Scientist: The target is the plasmid mobilization relaxosome protein MobC.

Target sequence: MRTKTRSLEVLFSPEEYKLLCQRSEEAGVRFLGPFIRKMSLDGYIVKLDTSDIHEMTSLLRRCSNNLNQIAKKANATGSIYGADIAEIQAKQDEIWEMAKEILARLSSIQ

Starting minibinder: MSNKEEINMLILNVGEEIMELAGEQIAEGLDLDEEEVKEVVEEKKFEARKEVSEATKKGASHSKILKILGKIFMKMIKKIIMLFIKKFSQ

Computed backbone of the complex, before any changes:
């Protein structure tokens, strides 16, 4: 008796499909169906409870608000200035520094 | 897969989620077209997975993986900024 009774059609670019096949092979899963089900049903849950992601989301929202003020100024004047670009780049650097700290802490997991 | 390789791939997975979150928030802040930004993010996620997987097969350290992700993250943000600047070149 068949236990999987729903079907779904998903299109992949050639590059996406190649990567999908590569990941399935690396995981030792013979068929793409079981691999897709495992990754889509199980993989996401592992990351839901990290407080680091919540801290990153808070930082991103603060940076988004700051970027929006820059965007409002540029739209109102019809211009973007070097100082505005530098401020955007500083926010990017701030985002990456927090990301790097979070990712570096993962390297200490045993 | 070794413990080192598993941690490298965990770093990649979390890095990809951070790239997605950053792209969404930057696009919202700069009032950019969500589909254009999503395309850039997905392109760079694909590049990141390819480079990290290759480096991990060669025994790359966690430090090397972070350098790869940092470089790709900065390239992603640069492309997103160019989408914003393009709005003022018309």
């Amino acid at each position: 008796m068949r236990t999987k009774t729903r079907s779904l059609e998903v299109l992949f670019s050639p590059e996406e499909y190649k990567l999908l096949c590569q990941r399935s092979e690396e995981a030792g899963v013979r068929f793409l169906g079981p691999f897709i089900r495992k990754m889509s049903l199980d993989g996401y849950i592992v990351k839901l409870d990290t407080s680091d992601i919540h801290e990153m989301t808070s930082l991103l929202r603060r940076c988004s608000n700051n970027l929006n003020q820059i965007a409002k100024k540029a739209n109102a004047t019809g211009s973007i200035y070097g100082a505005d670009i530098a401020e955007i780049q500083a926010k990017q650097d701030e985002i990456w520094e927090m990301a790097k700290e979070i990712l570096a802490r993962l390297s200490s997991i045993q | 897969m070794s413990n080192k390789e598993e941690i490298n791939m965990l770093i990649l997975n979390v890095g990809e989620e951070i790239m997605e979150l950053a792209g969404e928030q930057i696009a919202e802040g700069l009032d950019l077209d969500e589909e254009e930004v999503k395309e850039v993010v997905e392109e760079k996620k694909f590049e990141a997975r390819k480079e990290v997987s290759e480096a991990t097969k060669k025994g790359a350290s966690h430090s090397k993986i972070l350098k790869i992700l940092g470089k790709i993250f900065m390239k992603m943000i640069k492309k997103i900024i160019m989408l914003f600047i393009k709005k003022f070149s018309q």

Every structure and binding effect we discuss is computed rather than measured.

The first trial introduces E17→D + L21→R + Q25→H into the binder. What happens to binding?

Colleague: Predicted binding decreases, so the start remains our reference, the best design so far. Its E17 makes no steady contact, L21 grazes target L60, and Q25 rests against target L60 and S64, with a backbone hydrogen bond to S64. The variant cannot be placed reliably. Arginine may suit the nonpolar L60 poorly, but no mutation is isolated.

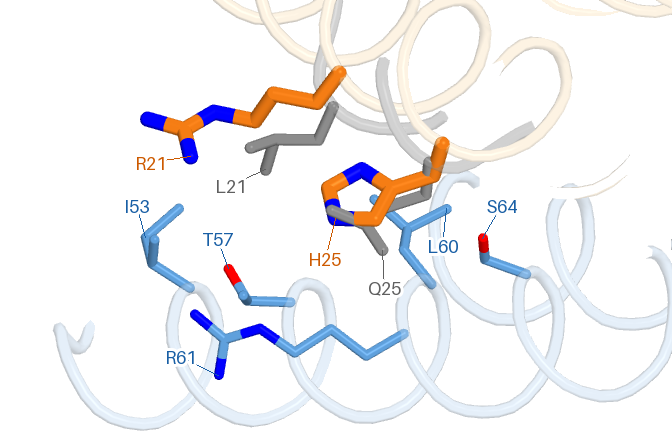
Q25→H + L21→R near target L60 and S64, with old side chains gray, new ones orange and target residues blue. Throughout, dashed lines are the polar contacts of just the one model drawn; the text counts only contacts that most of the models share.

Scientist: Describe how the I81→L variant binds compared with the reference.

Colleague: It is predicted to bind about as well, and is not kept. Leucine loses target Q92 but still meets I88, so either aliphatic shape seems adequate.

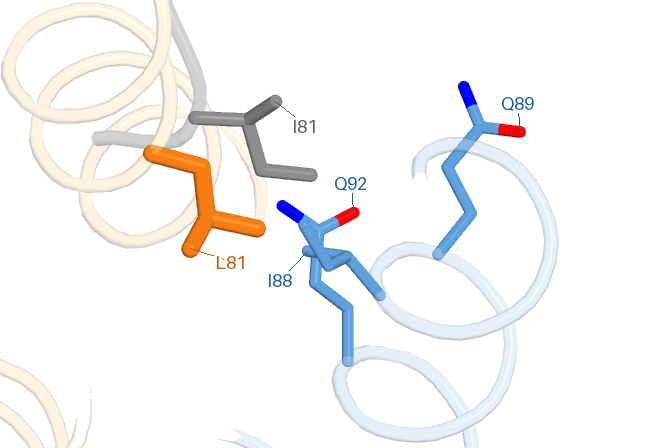
I81→L beside target I88, Q89 and Q92.

Scientist: Tell me what F84→Q does to affinity.

Colleague: It lowers predicted affinity sharply. The ring, on the binder's third helix, nestles against target A71, I80 and I88. With glutamine, no dependable complex emerges, probably because a polar amide covers that hydrophobic patch poorly.

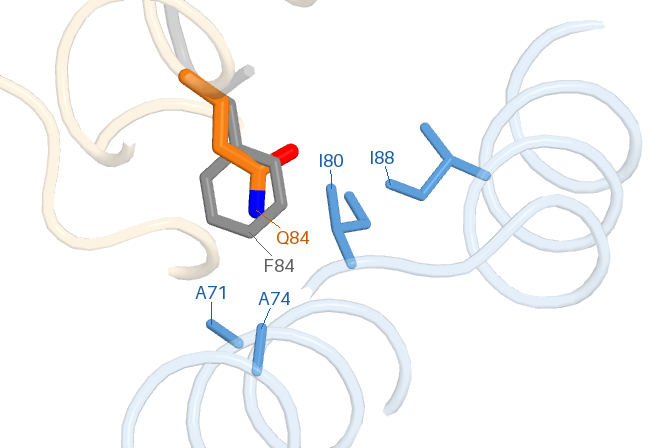
F84→Q laid onto the reference's pose, with target A71, I80 and I88.

Scientist: How does R49→K compare with the reference?

Colleague: It matches the reference closely in computed affinity. Binder R49 sits near target R23, a like charge, while lysine, also positive, makes no lasting contact. Arginine stays.

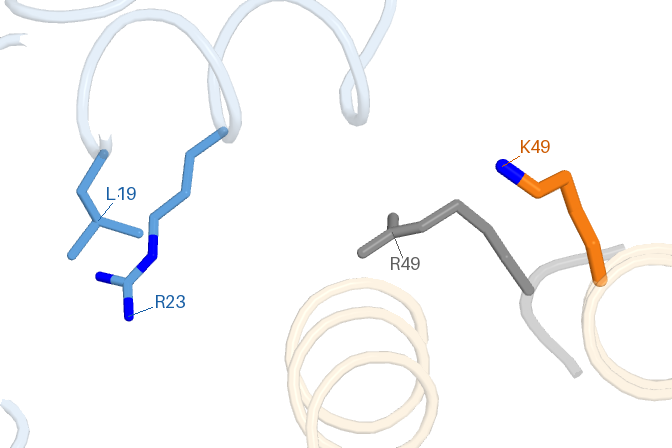
R49→K near target L19 and R23.

Scientist: Does Q25→I lose or gain affinity?

Colleague: It loses predicted affinity. Glutamine lies against target L60 and S64, whereas the variant's placement is uncertain. A side chain that branches close to the backbone may fit there less well.

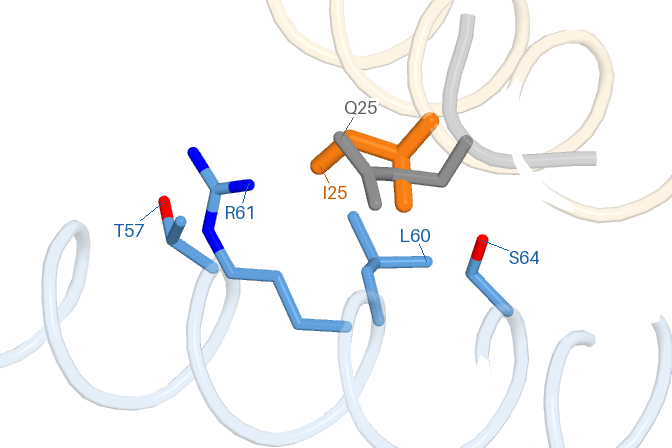
Q25→I near target L60 and S64.

Scientist: L66→T would impair recognition. True?

Colleague: Not true; predicted recognition stays steady, and the reference stands. Threonine keeps target L103 but loses A104. Elsewhere, binder V14 gains target L48, and binder I11 loses target L103.

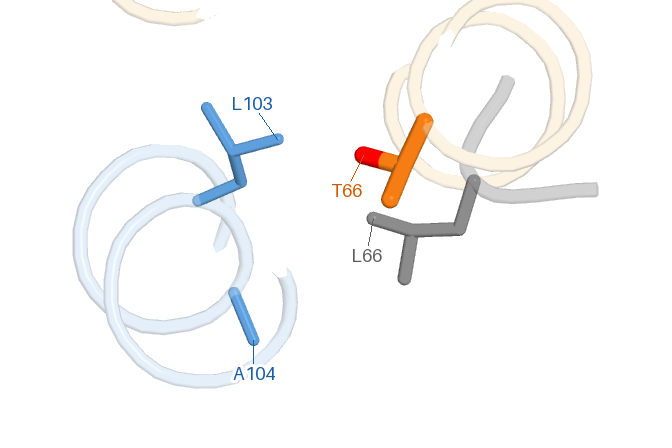
L66→T beside target L103 and A104.

Scientist: Suppose we introduce D31→Q + L66→I + I81→L. What happens to binding?

Colleague: Predicted binding increases, and this becomes the reference. In a binder loop, D31 has no steady partner, but the longer, neutral glutamine hydrogen-bonds to target N68 and N75. Binder position 66 trades target A104 for W96, position 81 trades target Q92 for Q89, and binder I11 loses target L106. The hydrogen bonds are a plausible cause, though only I81→L has a trial of its own, where it changes little.

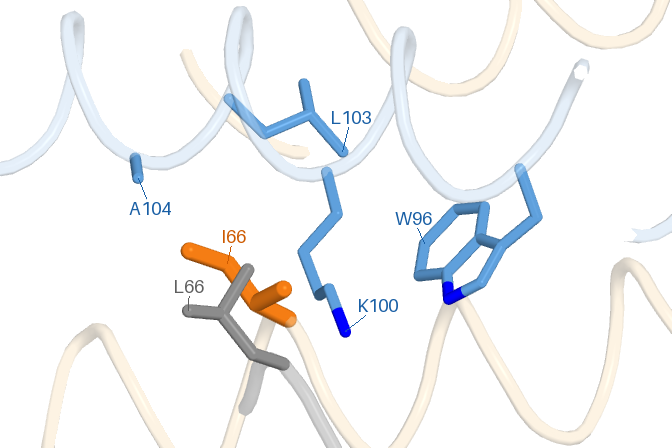
L66→I among target W96, L103 and A104.

Scientist: Describe how L21→M binds.

Colleague: More tightly than the reference, by prediction, so it is carried forward. Leucine, on the binder's first helix, only brushes target L60, while methionine settles against it. Its longer, flexible, nonpolar chain probably closes a gap.

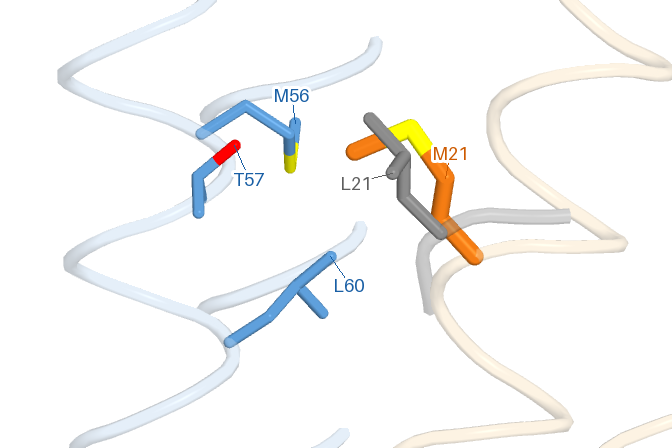
L21→M near target M56, T57 and L60.

Scientist: What does A22→Q + G29→S + F73→L do to affinity?

Colleague: It lowers computed affinity greatly, leaving no trustworthy pose. In the reference, A22 skims target L60 and I95, the G29 backbone hydrogen-bonds to target S64 and N68, and F73 covers target I95 and W96. Crowding at the small residues or loss of the ring could each be responsible.

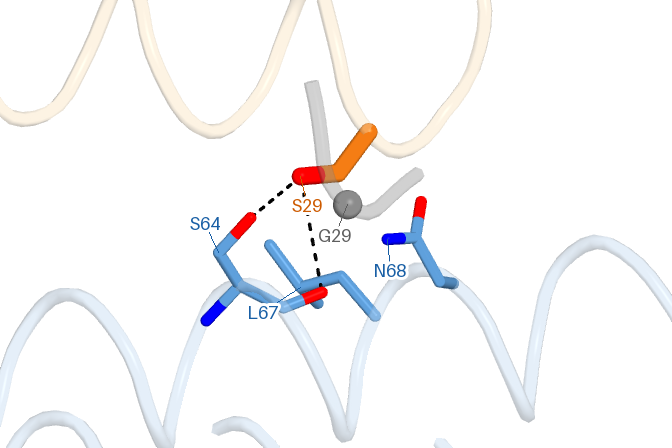
G29→S beside target S64, L67 and N68.

Scientist: How does V14→I + L30→F + L69→M compare?

Colleague: Its predicted affinity falls far short of the reference. Beforehand, binder V14 meets target L48, L103 and L106, binder L30 meets target L67, and binder L69 grazes target W96 and L103. The variant has no reliable placement. All the replacements are hydrophobic, which suggests a problem of size or shape.

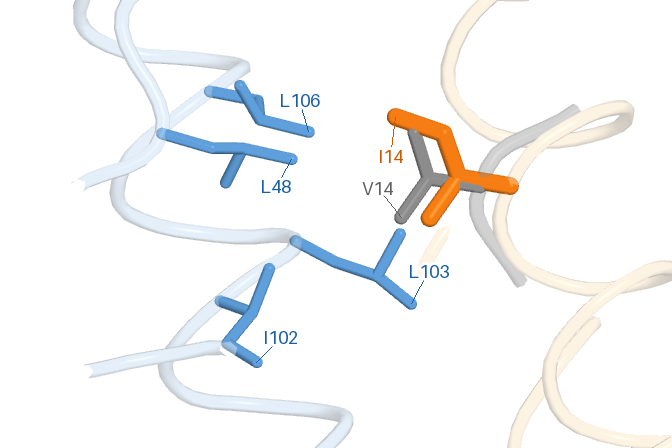
V14→I among target L48, L103 and L106.

Scientist: Does G29→Y lose or gain affinity?

Colleague: It loses heavily in the prediction, with no convincing bound arrangement. Glycine probably lets the binder's first helix approach closely enough for its backbone hydrogen bonds to target S64 and N68, which a bulky ring would obstruct.

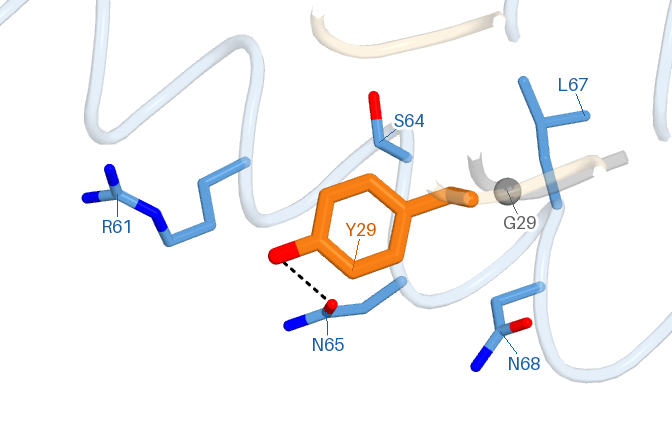
G29→Y near target S64, L67 and N68.

Scientist: I18→M would impair recognition. True?

Colleague: True, predicted recognition is severely impaired. Isoleucine touches target A99, and methionine also reaches M56, I102 and L103. However, binder L10 loses target L106, and binder I11 loses target L103. The longer chain may gain its own contacts by displacing its neighbours along the helix.

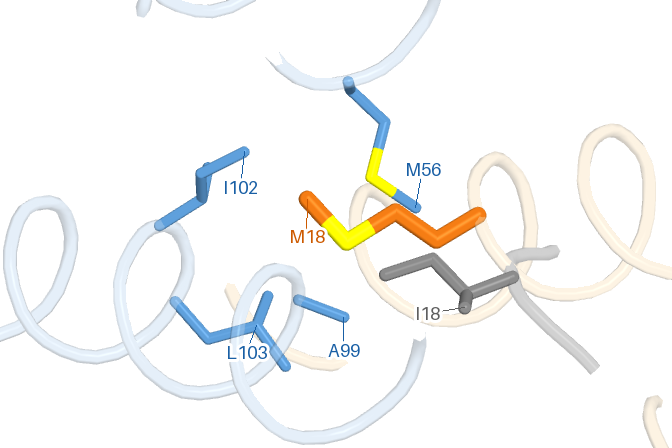
I18→M among target M56, A99, I102 and L103.

Scientist: What happens to binding with A22→K?

Colleague: Predicted binding decreases. Where alanine skims target L60 and I95, lysine lies against L60 and hydrogen-bonds to target Q92 and the backbone of L60 and R62. Binder I7, I11 and I18 gain contacts too, but I18 loses target A99, and binder Q25 loses target L60 and its bond to S64. Accommodating lysine seems to cost more than it returns.

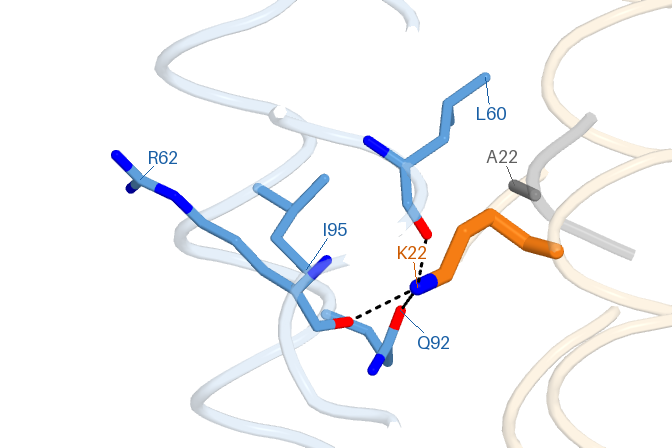
A22→K among target L60, R62, Q92 and I95.

Scientist: Describe how F84→I binds.

Colleague: Far more weakly than the reference, as modelled, and without a dependable pose. Since glutamine also fares badly, the patch of target A71, I80 and I88 apparently needs the ring's breadth as well as its hydrophobicity.

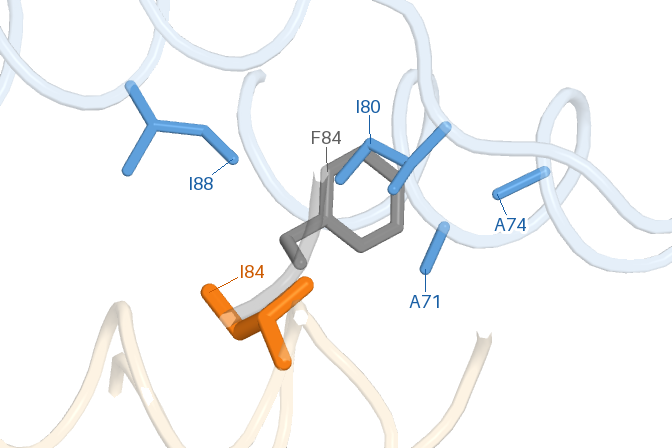
F84→I near target A71, I80 and I88.

Scientist: Tell me what I85→T does to affinity.

Colleague: It lowers the expected affinity. Binder I85 rests on the target's own I85, whereas threonine merely grazes target I80. The smaller, polar side chain probably gives up useful hydrophobic contact.

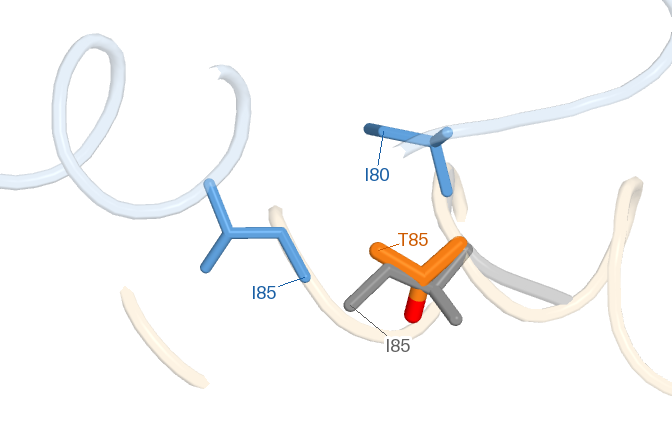
Binder I85→T beside target I80 and I85.

Scientist: How does I77→M compare with the reference?

Colleague: It outperforms the reference in predicted affinity and replaces it. Isoleucine contacts target Q92; methionine keeps that, adds a backbone hydrogen bond to it and reaches target I95. Binder Q31 also gains target A71. Extra reach probably helps fill the space beside I95.

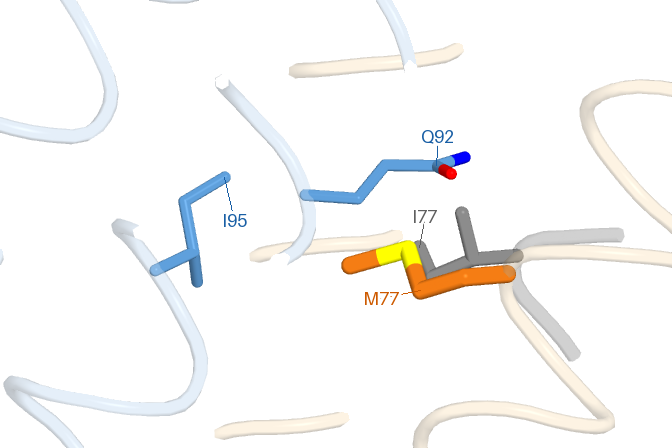
I77→M beside target Q92 and I95.

Scientist: Does E6→I lose or gain affinity?

Colleague: Neither, by prediction, so glutamate stays. It leans on target Y44, while isoleucine finds no steady partner, suggesting that this contact contributes little.

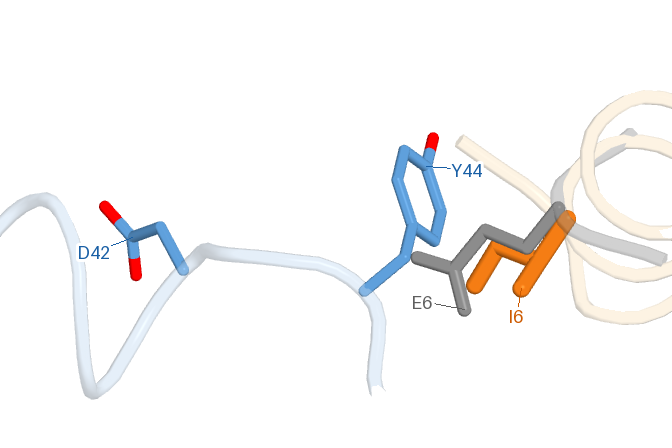
E6→I near target D42 and Y44.

Scientist: N3→F would impair recognition. True?

Colleague: Not true; modelled recognition holds steady, and the reference is unchanged. Asparagine touches and hydrogen-bonds to target Y44. Phenylalanine instead meets target I109 and Q110, and binder I7 also picks up I109, apparently an even trade.

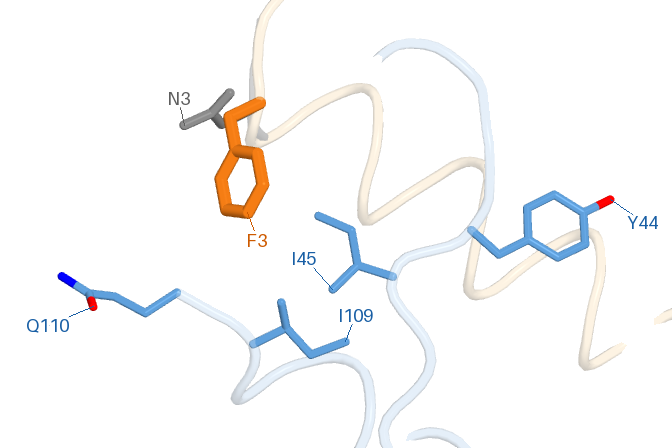
N3→F with target Y44, I109 and Q110.

Scientist: Suppose we introduce A22→S + Q25→I + G29→N. What happens to binding?

Colleague: Predicted binding decreases. Serine, like alanine, hardly touches the target. Binder I25 keeps target L60, and binder N29 rests against target S64 and N68, retaining a backbone bond to N68, but both positions lose their hydrogen bonds to S64. Binder I66 gains target K100, while binder Q31 loses target A71. The lost bonds may explain the drop, though the mutations' shares are unclear.

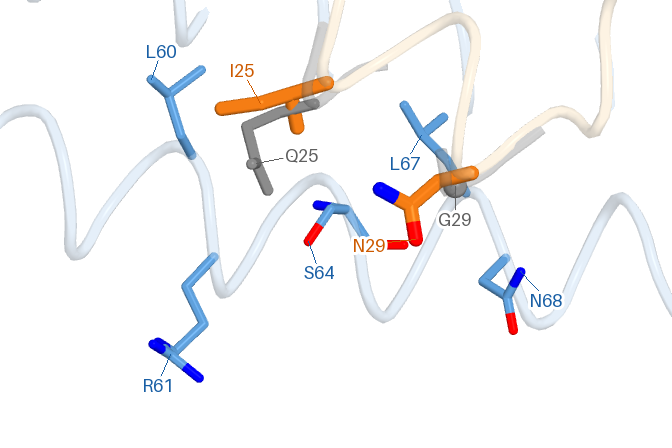
G29→N + Q25→I near target L60, S64 and N68.

Scientist: Which design is best overall?

Colleague: The one carrying L21→M + D31→Q + L66→I + I77→M + I81→L. It is predicted to bind far better than the start, with a confidently modelled interface.

Its sequence: MSNKEEINMLILNVGEEIMEMAGEQIAEGLQLDEEEVKEVVEEKKFEARKEVSEATKKGASHSKIIKILGKIFMKMMKKILMLFIKKFSQ

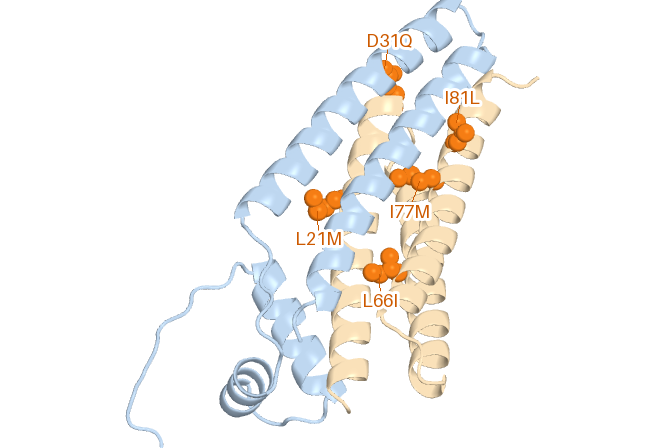
The whole final complex, with the target pale blue, the binder pale orange and side chains that differ from the start as orange spheres.

Scientist: What does this target want from a binder?

Colleague: The predictions favor a largely hydrophobic face on the binder's first and third helices. Methionine suits position 21, against target L60, and position 77, against target Q92 and I95. They favor phenylalanine at 84, isoleucine at 18 and 85, and alanine at 22. Binder F73 and F88 also line the interface, though neither is varied alone.

Around target S64, N68 and N75, they favor hydrogen bonding from binder Q25, G29 and possibly Q31. Binder positions 3, 6, 49, 66 and 81 tolerate the replacements tried. The predictions argue against enlarging binder 22 or 29, lengthening 18, making 85 polar or removing the ring at 84. Extra contacts appear to help only when the surrounding interface keeps its fit.